# Side-chain changes in a minibinder against MsrA

The surface this binder covers on peptide methionine sulfoxide reductase MsrA, from Bacillaceae, consists of the exposed face of a helix together with neighbouring strands and loops. It mixes charged side chains with small polar and nonpolar ones. The binder, 85 residues long, meets it with its second and third helices and the loop between them.

Target sequence: MNYATFAAGCFWGVEALFQQLNGVISTSAGFTGGETINPSYEDVYTELTGHAEAVRVEFDPSLISYEELLEVFFDNHNPTSLNRQGEDIGTRYRSAVFFHTEEQESAALIAKGKLSSSGRFKKPIVTQVVPATTFYRAEEYHQSYLAKRGQSSCKIS

Starting binder sequence: SAEEKRREALRRWEEVLEELRREAERARSDEEFLEISMKANRAQKRLIEEYLPPAQKSQADRAVMARMQALQTEFEAELFARARQ

Modelled complex:
């Protein structure tokens, strides 16, 4: 199985973003990168768990590459926004790549480096590139939230 | 003590970043810059594992991790500015 895990603010919008892509097999909205086990949405909201809202993406590498997923990730949020995304404030909304392999670590650092060197942003890229840890799937009503309502990706903050 | 370990983690991290800055002065290729970035990532992970609790990190532990990340962000900005040269 080929997984990619990304945090870029509210996971409803992030999940919708990846669900649209050809080659994405499945997505899961959830929590990862923190210290607590089996966190609820309410636990993560306290900012005391260390978890980020994240989406785990299962993809077919013959149809979409990890590098293409990284491009989508970086193009669709503000990677210079420390511990917030638009009006969503808190460490749970941080920009992060949770890599599953050394190859993914390399690809993420290359993408981050190219973006940093491009001059596109006036502020530093703050995206964390860290190992994937246990992914805690959020409750079912969070899954495919925007798709269930006939919306695509219009409110990523 | 936990407080002493937190201070040592930051001291050691600053030392690692200074060594990597010296390596960055000699780097010429994208591969060399990537390798330095990976060394920083691995060193930060190693220092967190060595000096901070493996689970149930306190707010003070998380503050140290945030400071380590801020220093890494500054370092990466410098590193990739050199890559543009």
């Amino acid at each position: 199985m080929n997984y990619a895990t990304f945090a870029a603010g509210c996971f409803w919008g992030v999940e919708a973003l990846f669900q649209q892509l050809n080659g994405v097999i499945s997505t899961s909205a959830g929590f990862t990168g923190g210290e607590t086990i089996n966190p609820s949405y309410e636990d993560v909201y306290t900012e005391l768990t260390g978890h980020a809202e994240a989406v785990r993406v299962e993809f077919d590498p013959s149809l979409i590459s990890y590098e293409e997923l990284l491009e989508v990730f970086f193009d669709n949020h503000n990677p210079t926004s420390l511990n917030r995304q638009g009006e969503d404030i808190g460490t749970r909304y941080r920009s992060a790549v949770f890599f599953h392999t050394e190859e993914q670590e390399s690809a993420a650092l290359i993408a981050k480096g190219k973006l940093s060197s491009s001059g596109r942003f006036k502020k530093p890229i703050v995206t964390q590139v860290v190992p994937a840890t246990t992914f805690y799937r959020a409750e079912e009503y969070h899954q495919s939230y925007l798709a269930k309502r006939g919306q695509s990706s219009c409110k990523i903050s | 003590s936990a407080e002493e370990k937190r201070r040592e983690a930051l001291r050691r991290w600053e030392e690692v970043l200074e060594e990597l800055r010296r390596e960055a002065e000699r780097a010429r290729s994208d591969e060399e810059f990537l390798e330095i970035s990976m060394k920083a990532n691995r060193a930060q992970k190693r220092l967190i594992e060595e000096y901070l609790p493996p689970a149930q990190k306190s707010q003070a532990d998380r503050a140290v991790m945030a400071r380590m990340q801020a220093l890494q962000t500054e370092f990466e900005a410098e590193l990739f500015a050199r890559a543009r040269q």

Every structure and binding outcome here comes from computation, and none from experiment. Each trial makes a change to the baseline, the best design up to that point.

## Trial 1: K57R

K57R is predicted to strengthen binding and enters the baseline. In the binder's loop, Lys57 lies against the target's Glu35 and forms a salt bridge with it, and Arg57 does the same. Arginine's broad guanidinium group may pair better with the carboxylate, though the contacts themselves do not explain the gain. Elsewhere, the target's Ser106 exchanges its contact with binder Leu34 for one with binder Met38.

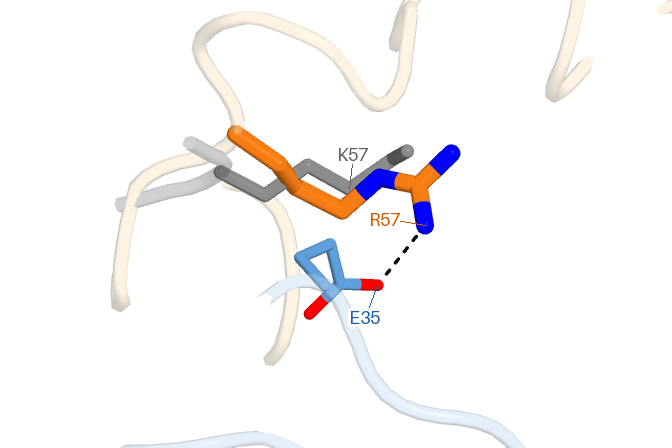
K57R is shown with the old side chain in gray, the new one in orange and the target's Glu35 in blue. Here and below, any dashes link polar atoms that lie close in one sampled model; a bond that most other predictions lack is treated as absent in the text.

## Trial 2: L34F

With L34F, the design is predicted to bind worse, so leucine stays. Leu34, on the binder's second helix, rests against the target's Ile110. Phenylalanine keeps that contact and extends to target Gly113, while binder Asn41 comes against target Leu109. The added contact brings no benefit, perhaps because a rigid ring fits this helix face less comfortably than leucine does.

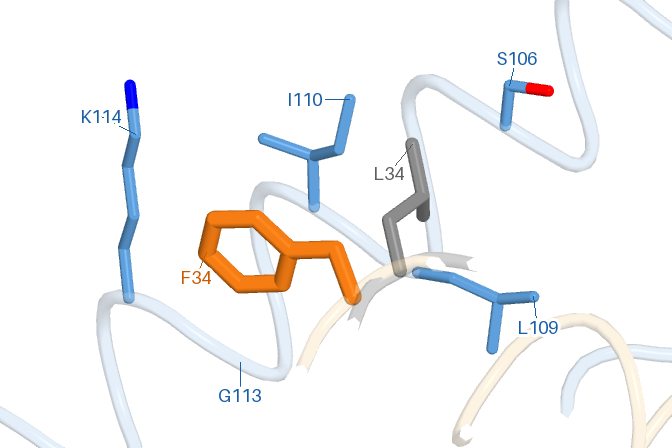
L34F is shown beside target residues Ser106, Leu109, Ile110, Gly113 and Lys114.

## Trial 3: R42K

R42K is predicted to weaken binding and is set aside. From the second helix, binder Arg42 forms salt bridges with the target's Glu102 and Glu105. Lysine preserves the charge but pairs only with Glu102. The likely cost is the link to Glu105, since a compact ammonium group spans neighbouring carboxylates less easily than a guanidinium group.

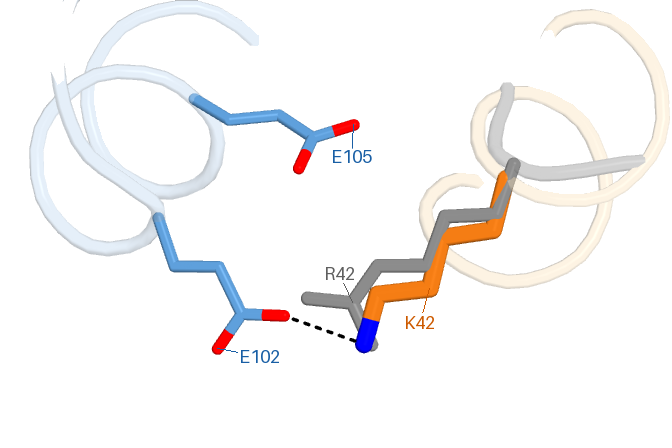
R42K is shown with the target's Glu102 and Glu105.

## Trial 4: K45R

The K45R design is predicted to bind far better and becomes the baseline. Lys45, on the binder's second helix, lies against the target's Pro131. Arginine keeps this contact and adds a salt bridge to target Glu105. That new pairing is the probable source of the gain, with the long side chain supplying both nonpolar contact and a complementary charge.

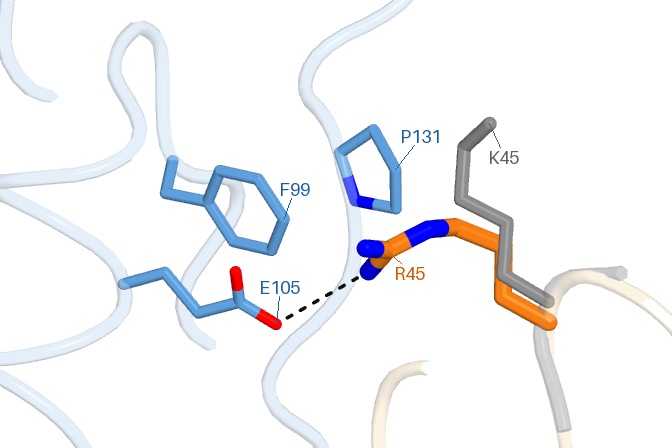
K45R appears with the target's Phe99, Glu105 and Pro131.

## Trial 5: R57N

R57N is predicted to weaken binding, and the baseline keeps arginine. Asparagine in the binder's loop still touches the target's Glu35 and adds a hydrogen bond to the backbone of target Leu48. Being neutral, however, it cannot keep the salt bridge to Glu35, and binder Arg62 loses its own bridge to that residue. The hydrogen bond apparently does not make up for the lost charge pairing.

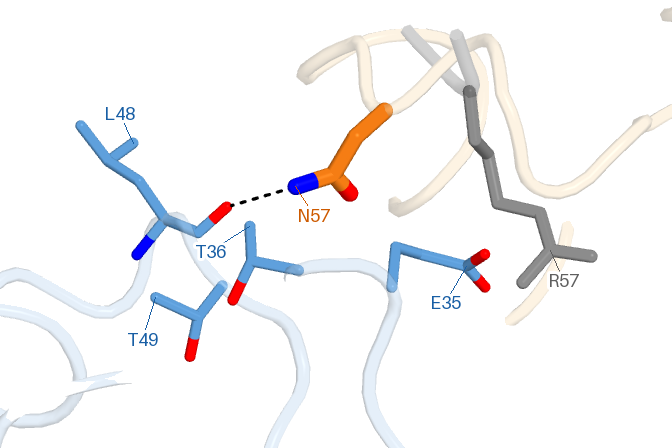
R57N is shown near target residues Glu35, Thr36, Leu48 and Thr49.

## Trial 6: M38T

M38T leaves predicted binding about the same and is not carried forward. Met38, on the binder's second helix, stretches across the target's Glu105, Ser106 and Leu109, whereas the shorter threonine only grazes Leu109. Losing this packing without a clear penalty suggests that methionine contributes less than its central location would imply.

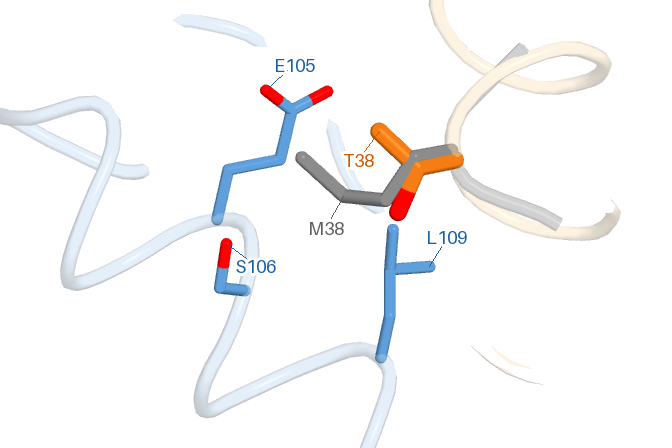
M38T is shown with the target's Glu105, Ser106 and Leu109.

## Trial 7: A77V

With A77V, the design is predicted to bind about as well as the baseline, which retains alanine. Both side chains sit against the target's Pro124 from the binder's third helix. Valine's extra methyl groups find no new partner, so the site seems to have room for them without rewarding them.

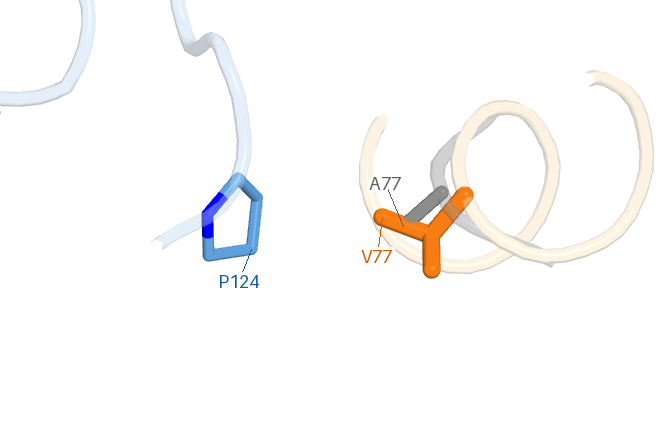
A77V appears beside the target's Pro124.

## Trial 8: Q59V

Q59V makes little difference to predicted binding, and glutamine stays. Gln59, on the binder's third helix, only brushes the target's Leu48, and valine has no consistent contact with the target. The position appears peripheral, with little interaction to lose.

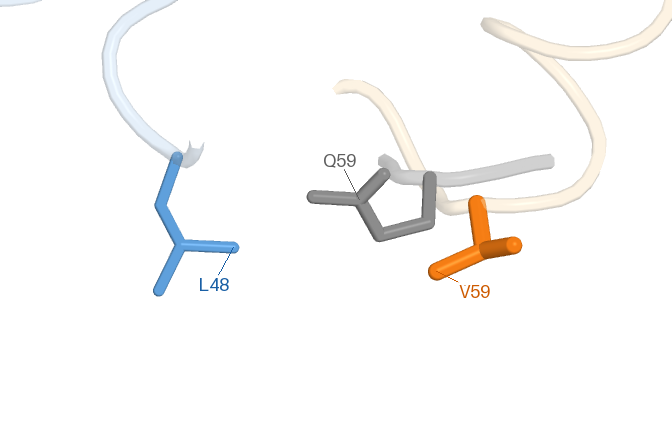
Q59V is shown with the target's Leu48.

## Trial 9: S37F

The S37F design is predicted to bind worse and is dropped. Ser37, on the binder's second helix, lightly touches the target's Leu109, while phenylalanine covers target Leu109, Lys112 and Gly113. Nearby, binder Leu34 gains contact with target Gly113, binder Met38 trades target Glu105 for Ile110, and binder Arg42 hydrogen-bonds to target Ser106.

Binder Asn41, however, loses its hydrogen bonds to the target's Glu105 and Val129 backbone. The ring may shift how the helix sits, gaining packing at the expense of well-placed polar interactions.

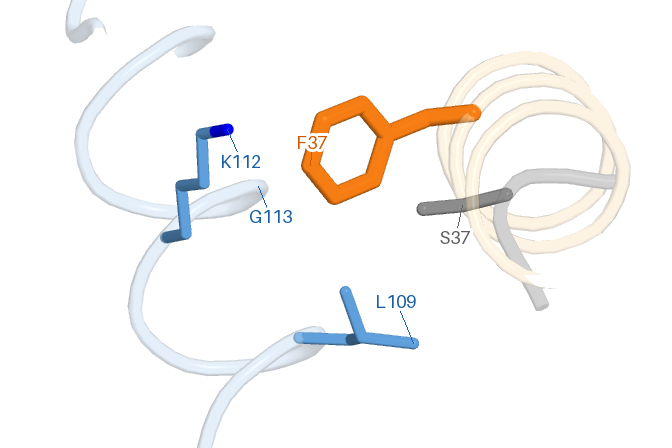
S37F is shown alongside the target's Leu109, Lys112 and Gly113.

## Trial 10: D30L

D30L is predicted to strengthen binding and joins K57R/K45R in the baseline. Asp30, on the binder's second helix, has no lasting target contact, and leucine only skims the target's Lys114 and Ser117. Binder Leu34 gains contact with target Gly113, and binder Arg42 gains a hydrogen bond to target Ser106. Meanwhile, binder Met38 leaves target Glu105, and binder Phe80 exchanges a backbone hydrogen bond to target Ser117 for packing against it.

With so little direct contact, the benefit may be indirect. Leucine generally favors a helix more than aspartate does, and could help this segment settle against the target.

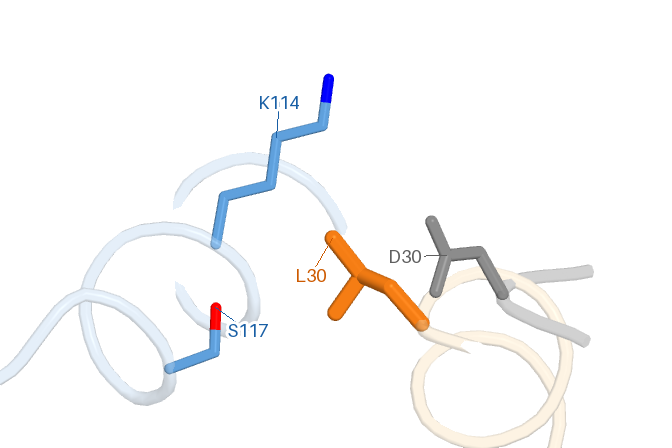
D30L appears with the target's Lys114 and Ser117.

## Trial 11: R84L

R84L is predicted to weaken binding sharply, so arginine remains. Near the end of the binder's third helix, Arg84 rests against the target's Ser117, as does leucine. The only interaction lost is the distant hydrogen bond from binder Arg42 to target Ser106, which hardly explains so large an effect.

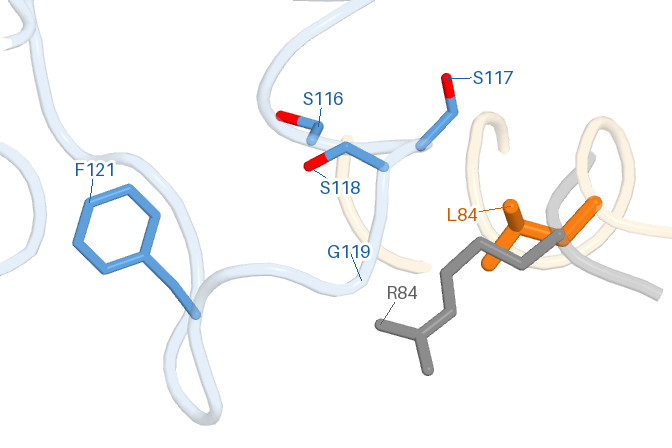
R84L is shown with target residues Ser116, Ser117, Ser118, Gly119 and Phe121.

## Trial 12: R62P

With R62P, the design is predicted to bind worse, and the baseline stands. Arg62, on the binder's third helix, forms a salt bridge with the target's Glu35 and a hydrogen bond to the backbone of target Leu48. Proline makes no sustained target contact, and binder Arg57 also loses its packing against Glu35. These losses plausibly account for the result, although proline's tendency to disrupt helices may contribute.

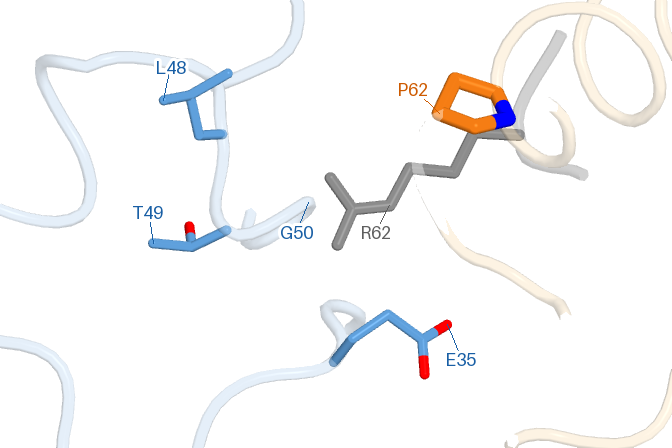
R62P is shown near the target's Glu35, Leu48, Thr49 and Gly50.

## Trial 13: N41H

N41H is predicted to weaken binding and is not kept. Asn41, on the binder's second helix, touches the target's Leu109 and hydrogen-bonds to the backbone of target Val129. Histidine keeps the Leu109 contact and hydrogen-bonds to target Glu105, but merely leans against Val129. Binder Gln69 also gains a hydrogen bond to target Gln128.

As with S37F, new contacts accompany the loss of the Val129 backbone bond. Together, these trials suggest that the bond matters and that asparagine's small amide is well placed to make it.

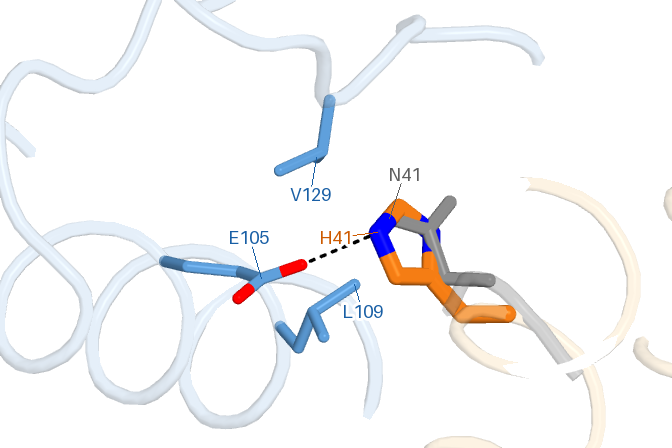
N41H appears with the target's Glu105, Leu109 and Val129.

## Trial 14: R84M

The R84M design is predicted to bind far worse and is set aside. Methionine keeps binder Arg84's contact with the target's Ser117, so again the contacts offer no explanation. Since both branched leucine and flexible methionine fare badly, arginine's charge or polar tip may matter in a way that nonpolar packing cannot replace.

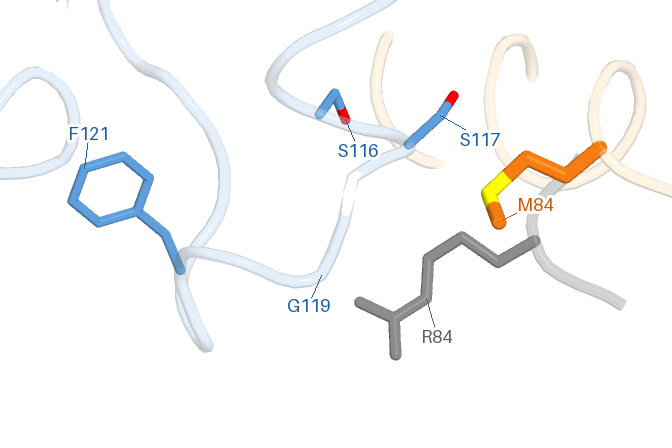
R84M is shown with target residues Ser116, Ser117, Gly119 and Phe121.

## Trial 15: F80D

F80D is predicted to weaken binding greatly, and phenylalanine stays. From the binder's third helix, Phe80 lies across the target's Gly113, Ser116 and Ser117. Aspartate reaches only Ser116, touching it and forming a hydrogen bond. Binder Leu34 also loses contact with target Gly113, and binder Arg42 loses its bond to target Ser106.

Glycine and serine leave a shallow surface that probably suits a broad ring. A short carboxylate covers less of it and is costly to remove from water.

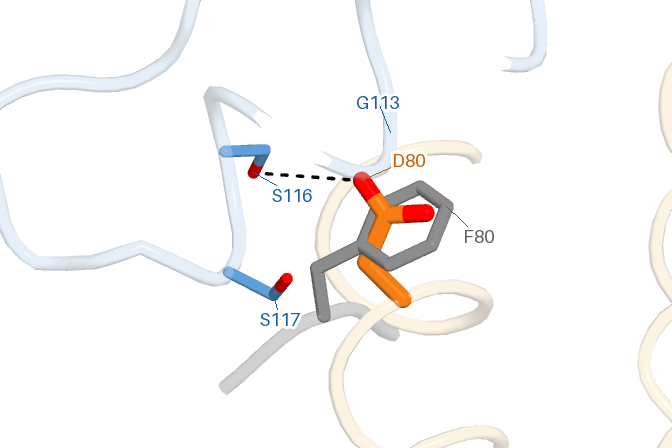
F80D is shown beside the target's Gly113, Ser116 and Ser117.

## Trial 16: F80Y

Predicted binding is essentially unchanged by F80Y, so the baseline keeps Phe80. Tyrosine covers the same target residues, Gly113, Ser116 and Ser117, and its hydroxyl adds no hydrogen bond to the target. Set beside F80D, this supports the inference that the aromatic ring is the useful feature.

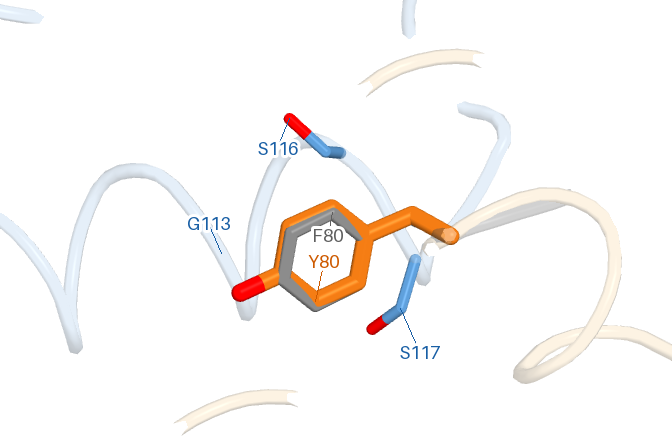
F80Y appears with the target's Gly113, Ser116 and Ser117.

## Trial 17: T73N

The T73N design is predicted to bind much like the baseline and is not adopted. Thr73, on the binder's third helix, makes glancing contact with the target's Pro124, Ile125 and Val126. Asparagine sits more firmly against Val126 alone. This target loop seems to accept either small polar side chain.

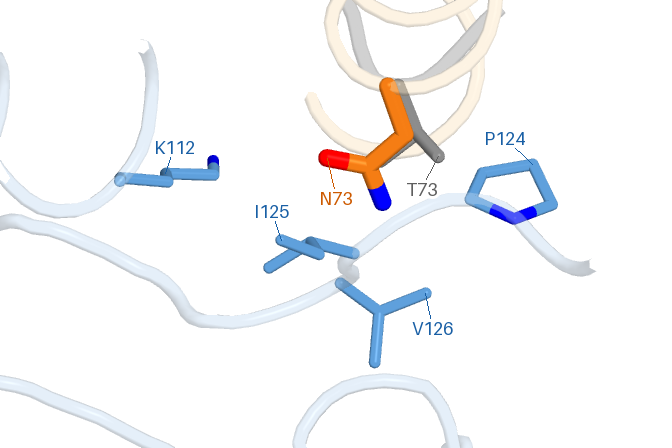
T73N is shown with target residues Lys112, Pro124, Ile125 and Val126.

## Trial 18: R45K

R45K leaves predicted binding about level, and arginine is retained. Binder Arg45 lies against the target's Phe99 and Pro131 and forms a salt bridge with target Glu105. Lysine gives up Phe99 but keeps both Pro131 and the salt bridge.

This reverses K45R without undoing its large predicted gain. The earlier Lys45 lacked the Glu105 bridge, whereas this one, in a design carrying D30L, makes it. Both results fit the idea that the bridge matters more than which basic residue supplies it.

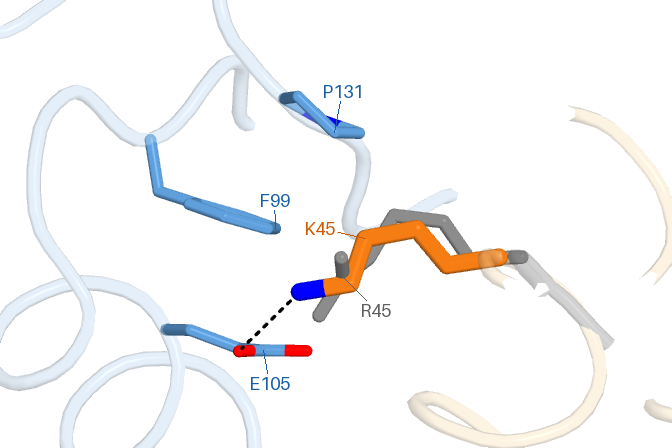
R45K is shown with the target's Phe99, Glu105 and Pro131.

## The final design: D30L/K45R/K57R

The best design overall carries D30L/K45R/K57R. It is predicted to bind far better than the start, and its interface is modelled with confidence.

Final binder sequence: SAEEKRREALRRWEEVLEELRREAERARSLEEFLEISMKANRAQRRLIEEYLPPAQRSQADRAVMARMQALQTEFEAELFARARQ

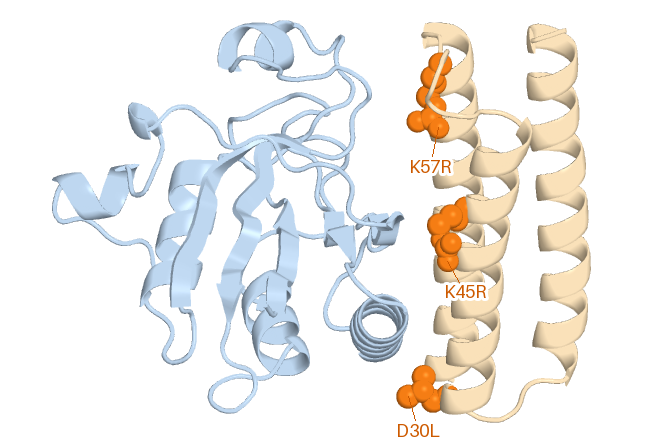
The whole final complex is shown with the target in pale blue, the binder in pale orange and the D30L/K45R/K57R side chains as orange spheres.

## What this target wants from a binder

The predictions favor basic side chains facing the target's glutamates. Binder Arg42 and Arg45 pair with target Glu105, while binder Arg57 and Arg62 pair with target Glu35. Arginine is preferred over lysine at binder positions 42 and 57, and lysine appears adequate at 45 when it makes the salt bridge.

They also favor asparagine at binder position 41, bonded to the target's Val129 backbone, and an aromatic ring at binder position 80, over target Gly113, Ser116 and Ser117. On the binder, arginine is strongly preferred at 84 and leucine does better than aspartate at 30, though direct contacts explain neither well. Binder positions 38, 59, 73 and 77 tolerate the changes tried. The salt bridge from binder Glu76 to target Lys112 and the contact from binder Gln69 to target Gln128 remain untested.

In the binder, the predictions argue against phenylalanine at 34 or 37, histidine at 41, asparagine at 57 and proline at 62, and most strongly against aspartate at 80 and leucine or methionine at 84. Along the second helix, they favor preserving the salt bridges and the backbone hydrogen bond over adding bulky rings for extra contact.